The target was the YmaF family protein from Eubacteriales.

Target sequence: MENKLHSHSFAGKTSNTEDHIHQYSGKTDETSDQIGHIHYIEGSTTLEEGHVHYYRIATSPAIYVNGGHYHVYMGNANFAKNHVQILAGDTSFYKKN

Starting nanobody (both chains numbered sequentially): QVQLVESGGGSVQPGESLRLSCQASGRSPLIANWAWYRQAPGKQRELVARISLLGGARYGDSAWGRFTISRDNTRNTVYLQMTSLNVEDTAVYYCNGIVFYFGNGGEVDTYWGRGTQVTVSS

Here is the predicted structure of the unmutated complex.
């Protein structure tokens, strides 16, 4: 019996803090599609105003709809250049075939 | 609790436009993620569009290029602007809202409206 792992893609723009934004994108970690599972989004933002922010944010539990699921996330990137940025978005949809 | 109320449905001719809206009740928490789904008779419900808190939008295949999802966080409301409608867009359209309680251990609640009928016929 194989344990099927999956991941989601994510992309977005941070909150507008100190009159600038960063972009971010990537894939979550892999995990099994079990009821209530979460993922982490992790990475660094684009370079803006001479700096980046690093983030590692837990998603919501899976939100099941239409025979598949996605996740919502909301959290802070690390403190850099005397401020923080907020990431709030969602992941791509995953559906087993 | 949270109640989602759709409006703006109706009958139109092919090629016309229609704007749907959905508002969470006045005491509801801010909706983190909004979506529109639709279901035509004899078909499975499908995603039309989805929008996150900071405005990132995703579109289903049938909506791409013709529909625009947007939100007004001050009114806790989501919109769907539909253009170039055709008969295959005839369906009941449902709004969907996600409340995410990140500070409460990561719980999520899902809410659905009762739907609004869109009919495209000549």
């Amino acid at each position: 019996m194989e344990n099927k792992l999956h991941s989601h893609s994510f992309a977005g723009k941070t909150s507008n803090t100190e009159d600038h934004i960063h972009q971010y994108s990537g894939k979550t970690d892999e995990t099994s599609d079990q009821i209530g599972h979460i993922h982490y989004i992790e990475g660094s933002t684009t370079l803006e105003e001479g700096h980046v922010h690093y983030y590692r944010i837990a998603t919501s539990p899976a939100i099941y709809v239409n025979g598949g699921h996605y996740h919502v996330y909301m959290g802070n990137a690390n403190f850099a250049k005397n401020h923080v940025q907020i990431l709030a978005g969602d992941t791509s949809f995953y559906k087993k075939n | 609790q949270v109640q989602l109320v759709e409006s703006g449905g109706g009958s139109v001719q092919p090629g016309e436009s229609l704007r749907l809206s959905c508002q969470a009740s006045g005491r509801s928490p801010l909706i983190a993620n909004w979506a529109w789904y639709r279901q035509a008779p004899g078909k499975q419900r499908e995603l039309v569009a989805r929008i996150s808190l900071l405005g990132g939008a995703r579109y289903g295949d049938s909506a791409w290029g013709r529909f625009t999802i947007s939100r007004d966080n001050t009114r806790n409301t989501v919109y769907l602007q539909m253009t170039s409608l055709n008969v295959e867009d005839t369906a009941v359209y449902y709004c969907n809202g996600i409340v995410f309680y990140f500070g409460n251990g990561g719980e999520v609640d899902t809410y659905w409206g009762r739907g609004t009928q869109v009919t495209v016929s000549s």

All structures and binding outcomes below came from computational prediction, and none was measured experimentally.

## Step 1

Together, p.Leu54Tyr and p.Gly106Thr made the binder bind better than the starting design in the prediction. In CDR2, Leu54 had rested against target Thr14 and Ala88. The larger Tyr54 also reached Ser15 and Ile86 and formed backbone hydrogen bonds with Lys13 and Ala88, while Thr106 in CDR3 only grazed the target. Broader aromatic coverage may have outweighed contacts lost elsewhere, although neither mutation was tested alone. Both were carried forward.

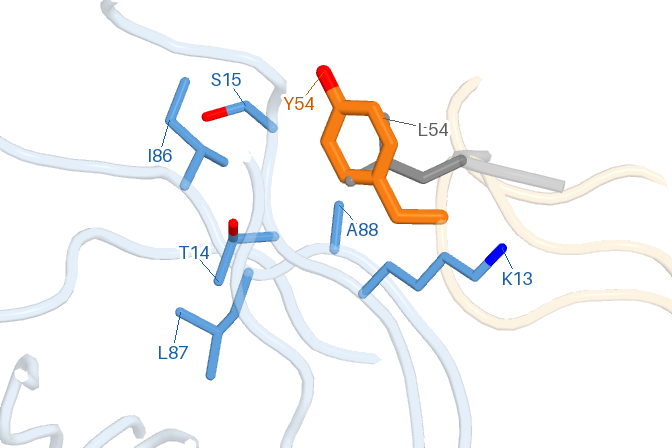
The p.Leu54Tyr site, with the old side chain in gray, the new one in orange and target residues, including Thr14, Ser15, Ile86 and Ala88, in blue. The close-ups each come from a single predicted structure, whose polar contacts are dashed; a bond that most other predictions lack is treated as absent in the text.

## Step 2

The predicted effect of p.Tyr54Ser, p.Ile98Val and p.Gly103Lys on affinity was strongly detrimental relative to the best design so far. No reliable binding arrangement emerged. Serine removed the ring covering target Thr14, Ser15 and Ile86, and valine shortened a CDR3 side chain that had touched target Val72. Lost packing was a plausible cause, though the lysine introduced near target Met74 could have contributed.

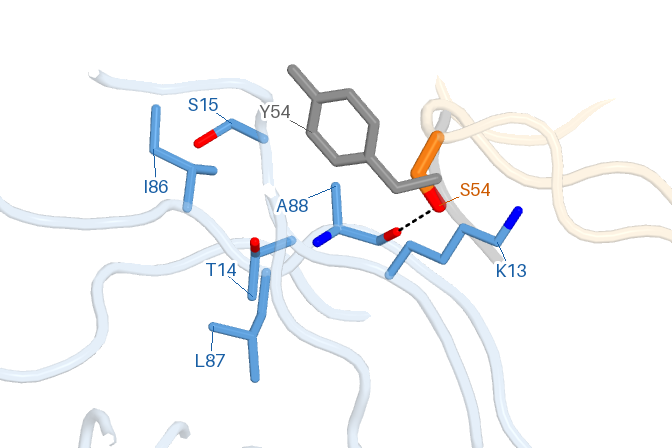
The p.Tyr54Ser site with target Thr14, Ser15, Ile86 and Ala88.

## Step 3

In the p.Tyr54Asp, p.Gly55Tyr variant, modelled recognition of the target was much poorer than in the best design so far. The short, charged Asp54 only brushed target Gly12, Lys13 and Ala88, and Tyr55 found no lasting contact. An aromatic ring one position along CDR2 apparently could not substitute for Tyr54.

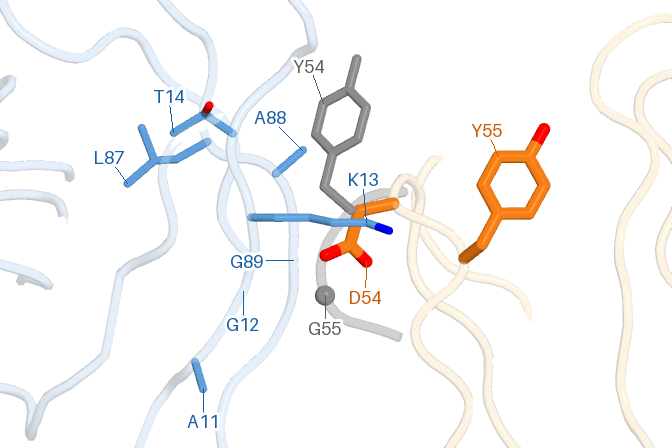
The p.Tyr54Asp and p.Gly55Tyr sites with target Gly12, Lys13 and Ala88.

## Step 4

After p.Asn33Leu, p.Tyr54Leu and p.Val108Ile, the binder was predicted to hold the target more loosely than the best design so far. In CDR1, Leu33 added target Tyr70 and Asp90 to the existing Val72 contact, and Ile108 in CDR3 extended from target Ser60 to Ile63. Leu54, however, kept only target Ser15 and Ala88 and lost the backbone hydrogen bonds, which may have outweighed those gains.

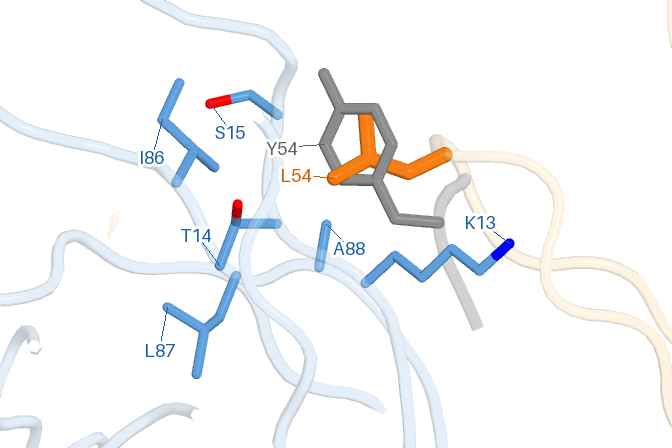
The p.Tyr54Leu site with target Lys13, Ser15, Ile86 and Ala88.

## Step 5

The combination of p.Arg50Lys, p.Tyr54Asp and p.Thr106Lys severely hurt predicted binding, leaving no dependable model of the complex. Arg50 in CDR2 had lain against target Tyr70, formed a salt bridge with Asp90 and hydrogen-bonded to the Thr91 backbone. Lysine kept the charge but lacked the flat guanidinium group suited to doing all this at once. Losing the Tyr54 ring was an equally plausible cause.

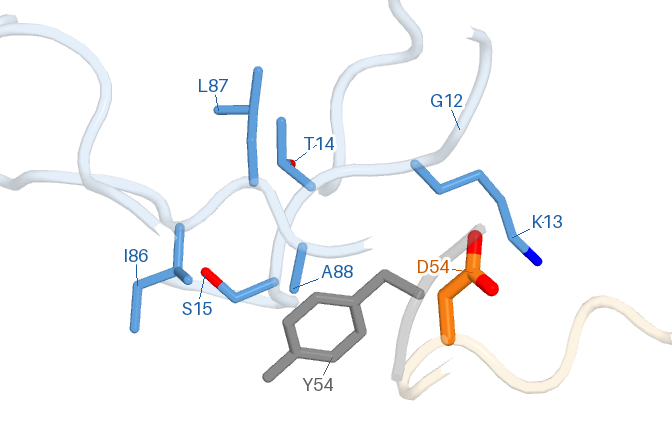
The p.Tyr54Asp site with target Lys13, Thr14, Ser15 and Ile86.

## Step 6

The p.Asn33Phe, p.Gly103Arg variant was expected to bind better than the best design so far. Asn33 had packed only against target Val72, whereas Phe33 also covered Met74, Ala88 and Gly89, a largely nonpolar strand surface suited to a ring. In CDR3, Arg103 turned glycine's glancing contact into packing against target Met74, Gly75 and Ile86. Either could have driven the gain, which came despite binder Tyr54 losing its backbone bond to target Lys13. Both mutations were retained.

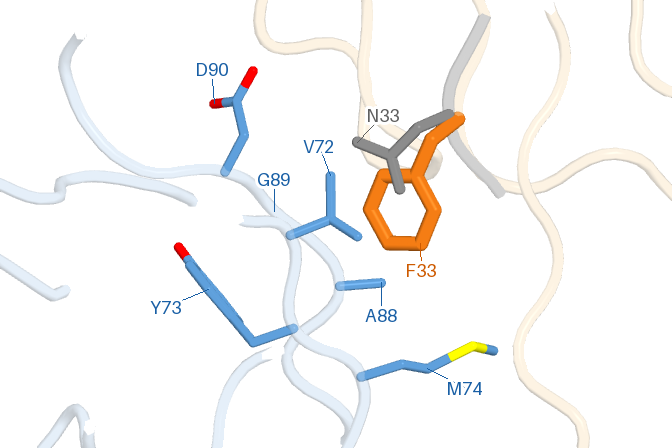
The p.Asn33Phe site with target Val72, Met74, Ala88 and Gly89.

## Step 7

Introducing p.Leu53Phe, p.Tyr54Gln and p.Ile98Val made the binder a far worse partner in the prediction, with no trustworthy placement on the target. Glutamine removed the aromatic face at binder position 54, phenylalanine may have crowded target Ala88, and valine may have fallen short of target Ile63. Their effects could not be separated.

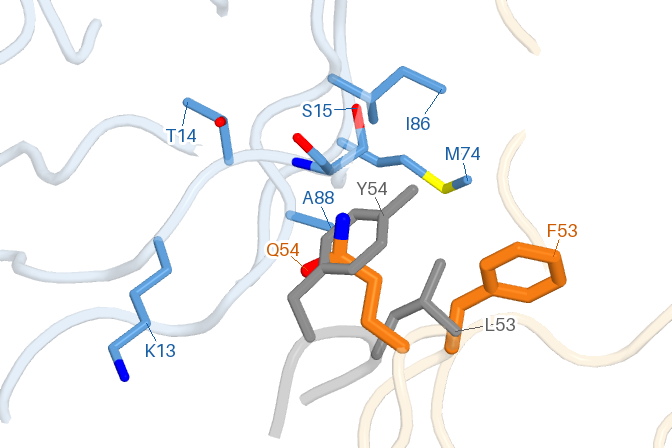
The p.Tyr54Gln and p.Leu53Phe sites with target Thr14, Ser15, Ile86 and Ala88.

## Step 8

For p.Phe33Pro, p.Arg50Tyr and p.Arg58Thr, the computed effect on affinity was highly detrimental, and the binder could not be positioned reliably. Both CDR2 arginines had formed salt bridges with target Asp90, and Arg58 had also hydrogen-bonded to its backbone. Neutral replacements could not supply that charge pairing, while proline removed the ring over target Val72 and may have distorted CDR1.

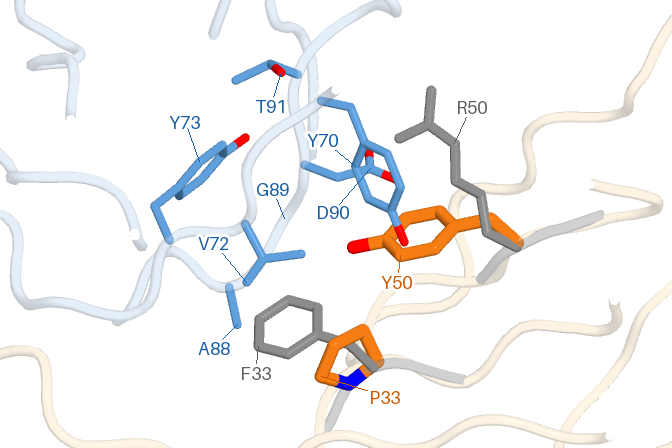
The p.Arg50Tyr and p.Phe33Pro sites, overlaid on the earlier design's pose, with target Tyr70, Val72 and Asp90.

## Step 9

With p.Ser52Val, p.Arg58Asn and p.Thr106Val, predicted recognition was far poorer than in the best design so far, and no credible complex was obtained. Asn58 could not preserve the salt bridge to target Asp90. Branched Val52 may also have fitted poorly against target Gly89, whereas Val106 was similar in shape to the threonine that had touched target Ile38.

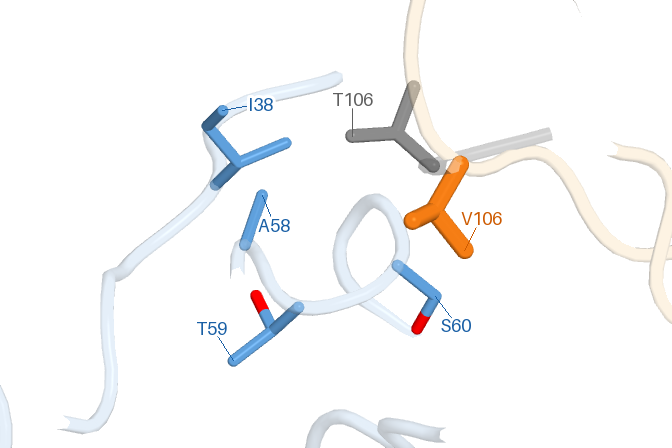
The p.Thr106Val site with target Ile38, Ala58, Thr59 and Ser60.

## Step 10

After p.Phe33Val, p.Ser52Phe and p.Arg103Glu, the modelled hold on the target was looser than that of the best design so far. Val33 kept only target Val72, and Glu103 made no persistent contact. Phe52 in CDR2 took over much of the former Phe33 surface, namely target Val72, Ala88 and Gly89. However, the binder shifted, and its Arg50 lost contact with target Tyr70 and Thr91, suggesting that the relocated ring was an imperfect replacement.

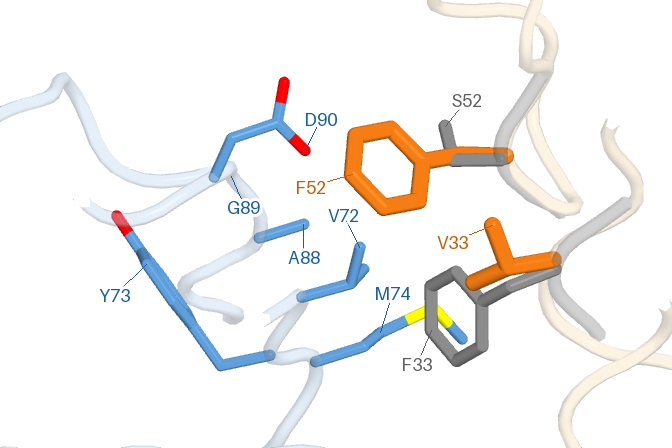
The p.Ser52Phe and p.Phe33Val sites, with the old binder overlaid on the new pose, near target Val72, Ala88 and Gly89.

## Step 11

The p.Arg50Tyr and p.Arg103Asn pair greatly hurt computed binding and left the binder's placement uncertain. Tyrosine could in principle stack against target Tyr70 but could not form a salt bridge with Asp90. Asparagine was probably too short to reproduce the packing of binder Arg103 along target Met74, Gly75 and Ile86.

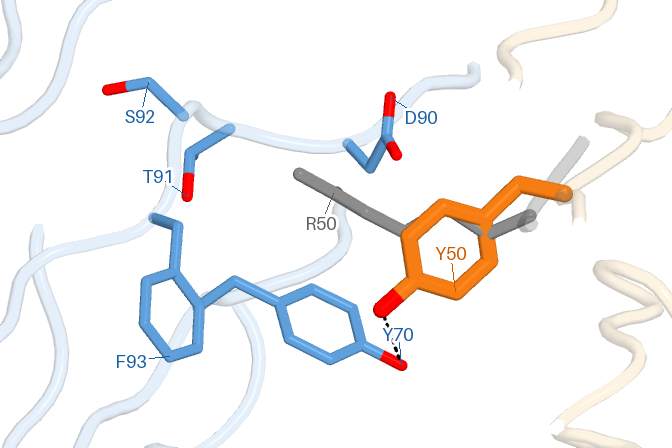
The p.Arg50Tyr site with target Tyr70, Asp90 and Thr91.

## Step 12

The p.Phe33Leu, p.Tyr54Phe, p.Arg58His variant was expected to bind much worse than the best design so far. Phe54 preserved the tyrosine's packing, so the missing hydroxyl was an unlikely explanation. More probably, the damage came from His58, which only skimmed target Asp90 without a salt bridge, or from Leu33, which exchanged target Met74, Ala88 and Gly89 for Tyr70 and Asp90.

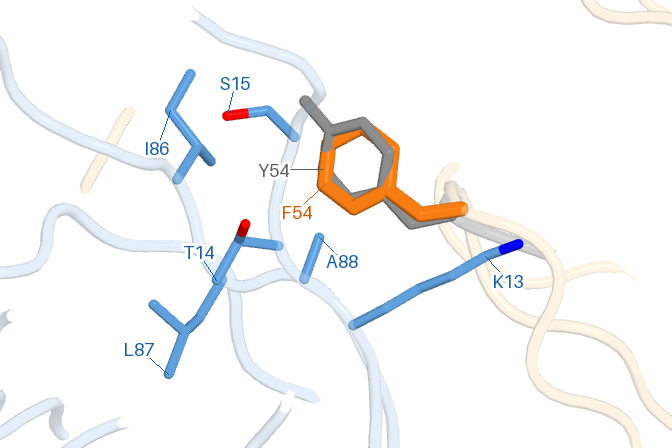
The p.Tyr54Phe site with target Thr14, Ser15, Ile86 and Ala88.

## Step 13

Adding p.Ala32Gln, p.Gly56Thr and p.Val108Ile made the binder bind better, in the prediction, than the best design so far. Gln32 in CDR1 packed against target Met74, which alanine had only grazed, and Ile108 settled against target Ser60 and Ile63. Thr56 in CDR2 lightly touched target Ala11 to Lys13, and binder Tyr54 regained a hydrogen bond to Lys13. Modestly larger side chains appeared to fill gaps at the interface edges, though no single mutation could be credited. All three were carried forward.

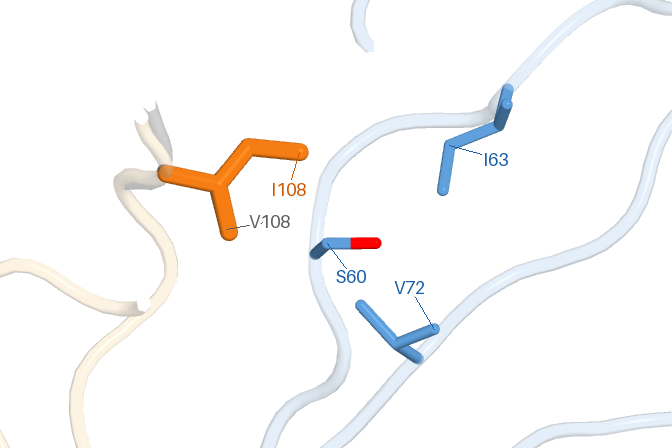
The p.Val108Ile site with target Ser60, Ile63 and Val72.

## Step 14

For p.Ser52Ala, p.Tyr101Leu and p.Gly105Thr, essentially no effect on affinity was expected. Ala52 sat against target Gly89 as serine had, suggesting that the hydroxyl was dispensable. In CDR3, position 101 made no sustained contact with either side chain, and position 105 still only brushed target Ala58 and Met74. The mutations were not retained.

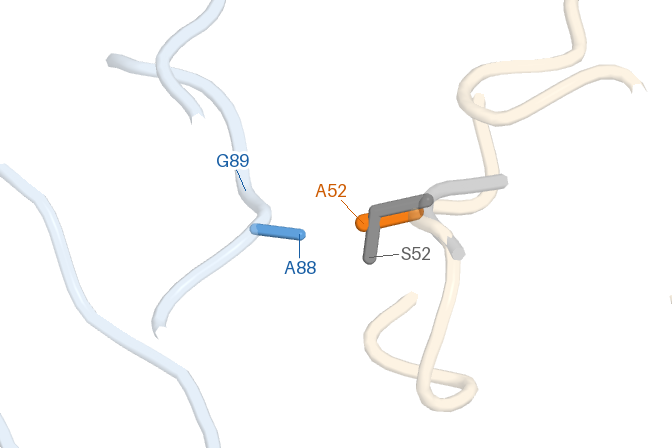
The p.Ser52Ala site with target Ala88 and Gly89.

## Step 15

In the p.Arg50Trp, p.Arg103Leu variant, computed recognition was much poorer than in the best design so far, and no convincing binding mode was found. Tryptophan offered a large flat surface but no charge for target Asp90. Leucine might have suited target Met74 and Ile86, but any such benefit could not be judged with binder Arg50 also gone.

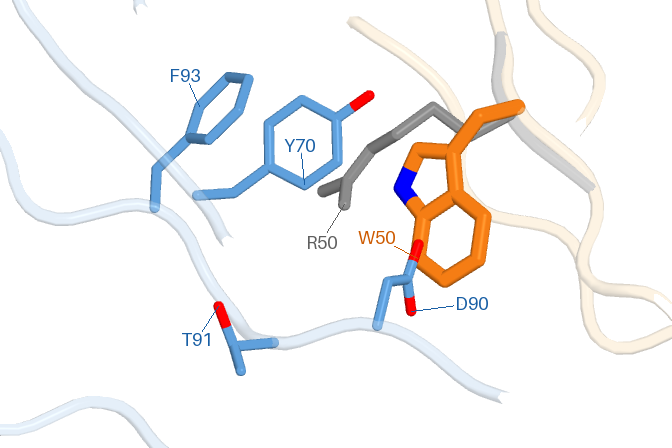
The p.Arg50Trp site, overlaid on the earlier design's pose, with target Tyr70, Asp90 and Phe93.

## Step 16

After p.Phe33Trp and p.Arg58Leu, the binder was predicted to hold the target far more loosely than the best design so far, with no reliable orientation. Leu58 could form neither the salt bridge nor the side-chain hydrogen bond with target Asp90. Tryptophan may also have been too large for the space Phe33 occupied over target Val72, Ala88 and Gly89.

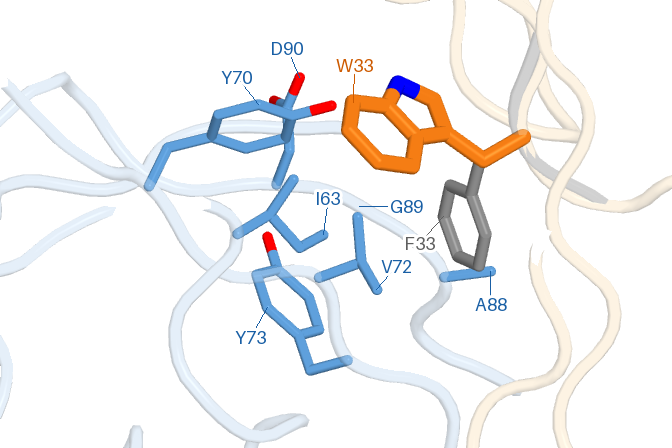
The p.Phe33Trp site, overlaid on the earlier design's pose, with target Val72, Ala88 and Gly89.

## Step 17

Together, p.Tyr54Arg and p.Ile108Pro hurt modelled binding severely. Arg54 made no stable contact in place of the tyrosine's, and Pro108 touched target Thr59 instead of Ser60 and Ile63. The binder shifted and its Phe33 left target Ala88 and Gly89, suggesting that the replaced residues had helped to hold it in register.

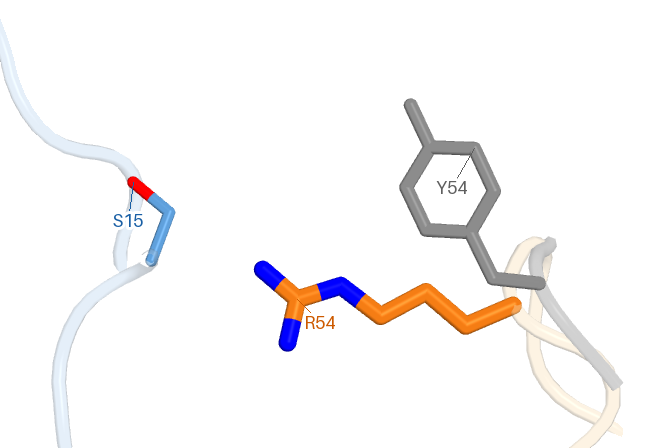
The p.Tyr54Arg site, with the old binder overlaid on the new pose, near target Ser15.

## Final design and target preferences

The best design overall came from step 13 and carried p.Ala32Gln, p.Asn33Phe, p.Leu54Tyr, p.Gly56Thr, p.Gly103Arg, p.Gly106Thr and p.Val108Ile. Its interface was modelled with confidence, and its predicted binding was far better than that of the starting design.

Final sequence: QVQLVESGGGSVQPGESLRLSCQASGRSPLIQFWAWYRQAPGKQRELVARISLYGTARYGDSAWGRFTISRDNTRNTVYLQMTSLNVEDTAVYYCNGIVFYFRNGTEIDTYWGRGTQVTVSS

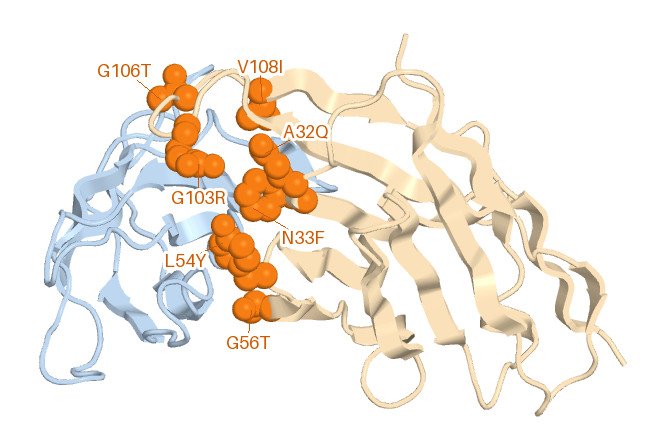
The final complex, with the target in pale blue, the binder in pale orange and side chains that differed from the start as orange spheres.

The predictions favored arginines at binder positions 50 and 58, both paired with target Asp90. They also favored aromatic rings on largely uncharged surfaces: Tyr54 over target Thr14, Ser15, Ile86 and Ala88, and Phe33 over target Val72, Ala88 and Gly89. Binder Phe100, never varied, covered target Ser60 and Val72 to Met74. Around this core, the favored design placed the long side chains of Gln32 and Arg103 against target Met74, Thr106 against target Ile38 and Thr59, and Ile108 against target Ile63.

Because mutations always came in groups, these preferences remained inferences. The predictions tolerated serine or alanine at binder position 52 and substitutions at 101 and 105. They disfavored every variant that replaced Arg50 or Arg58, put a nonaromatic residue in place of Tyr54, exchanged Phe33 for a smaller or larger residue, or put a bulkier residue at position 52.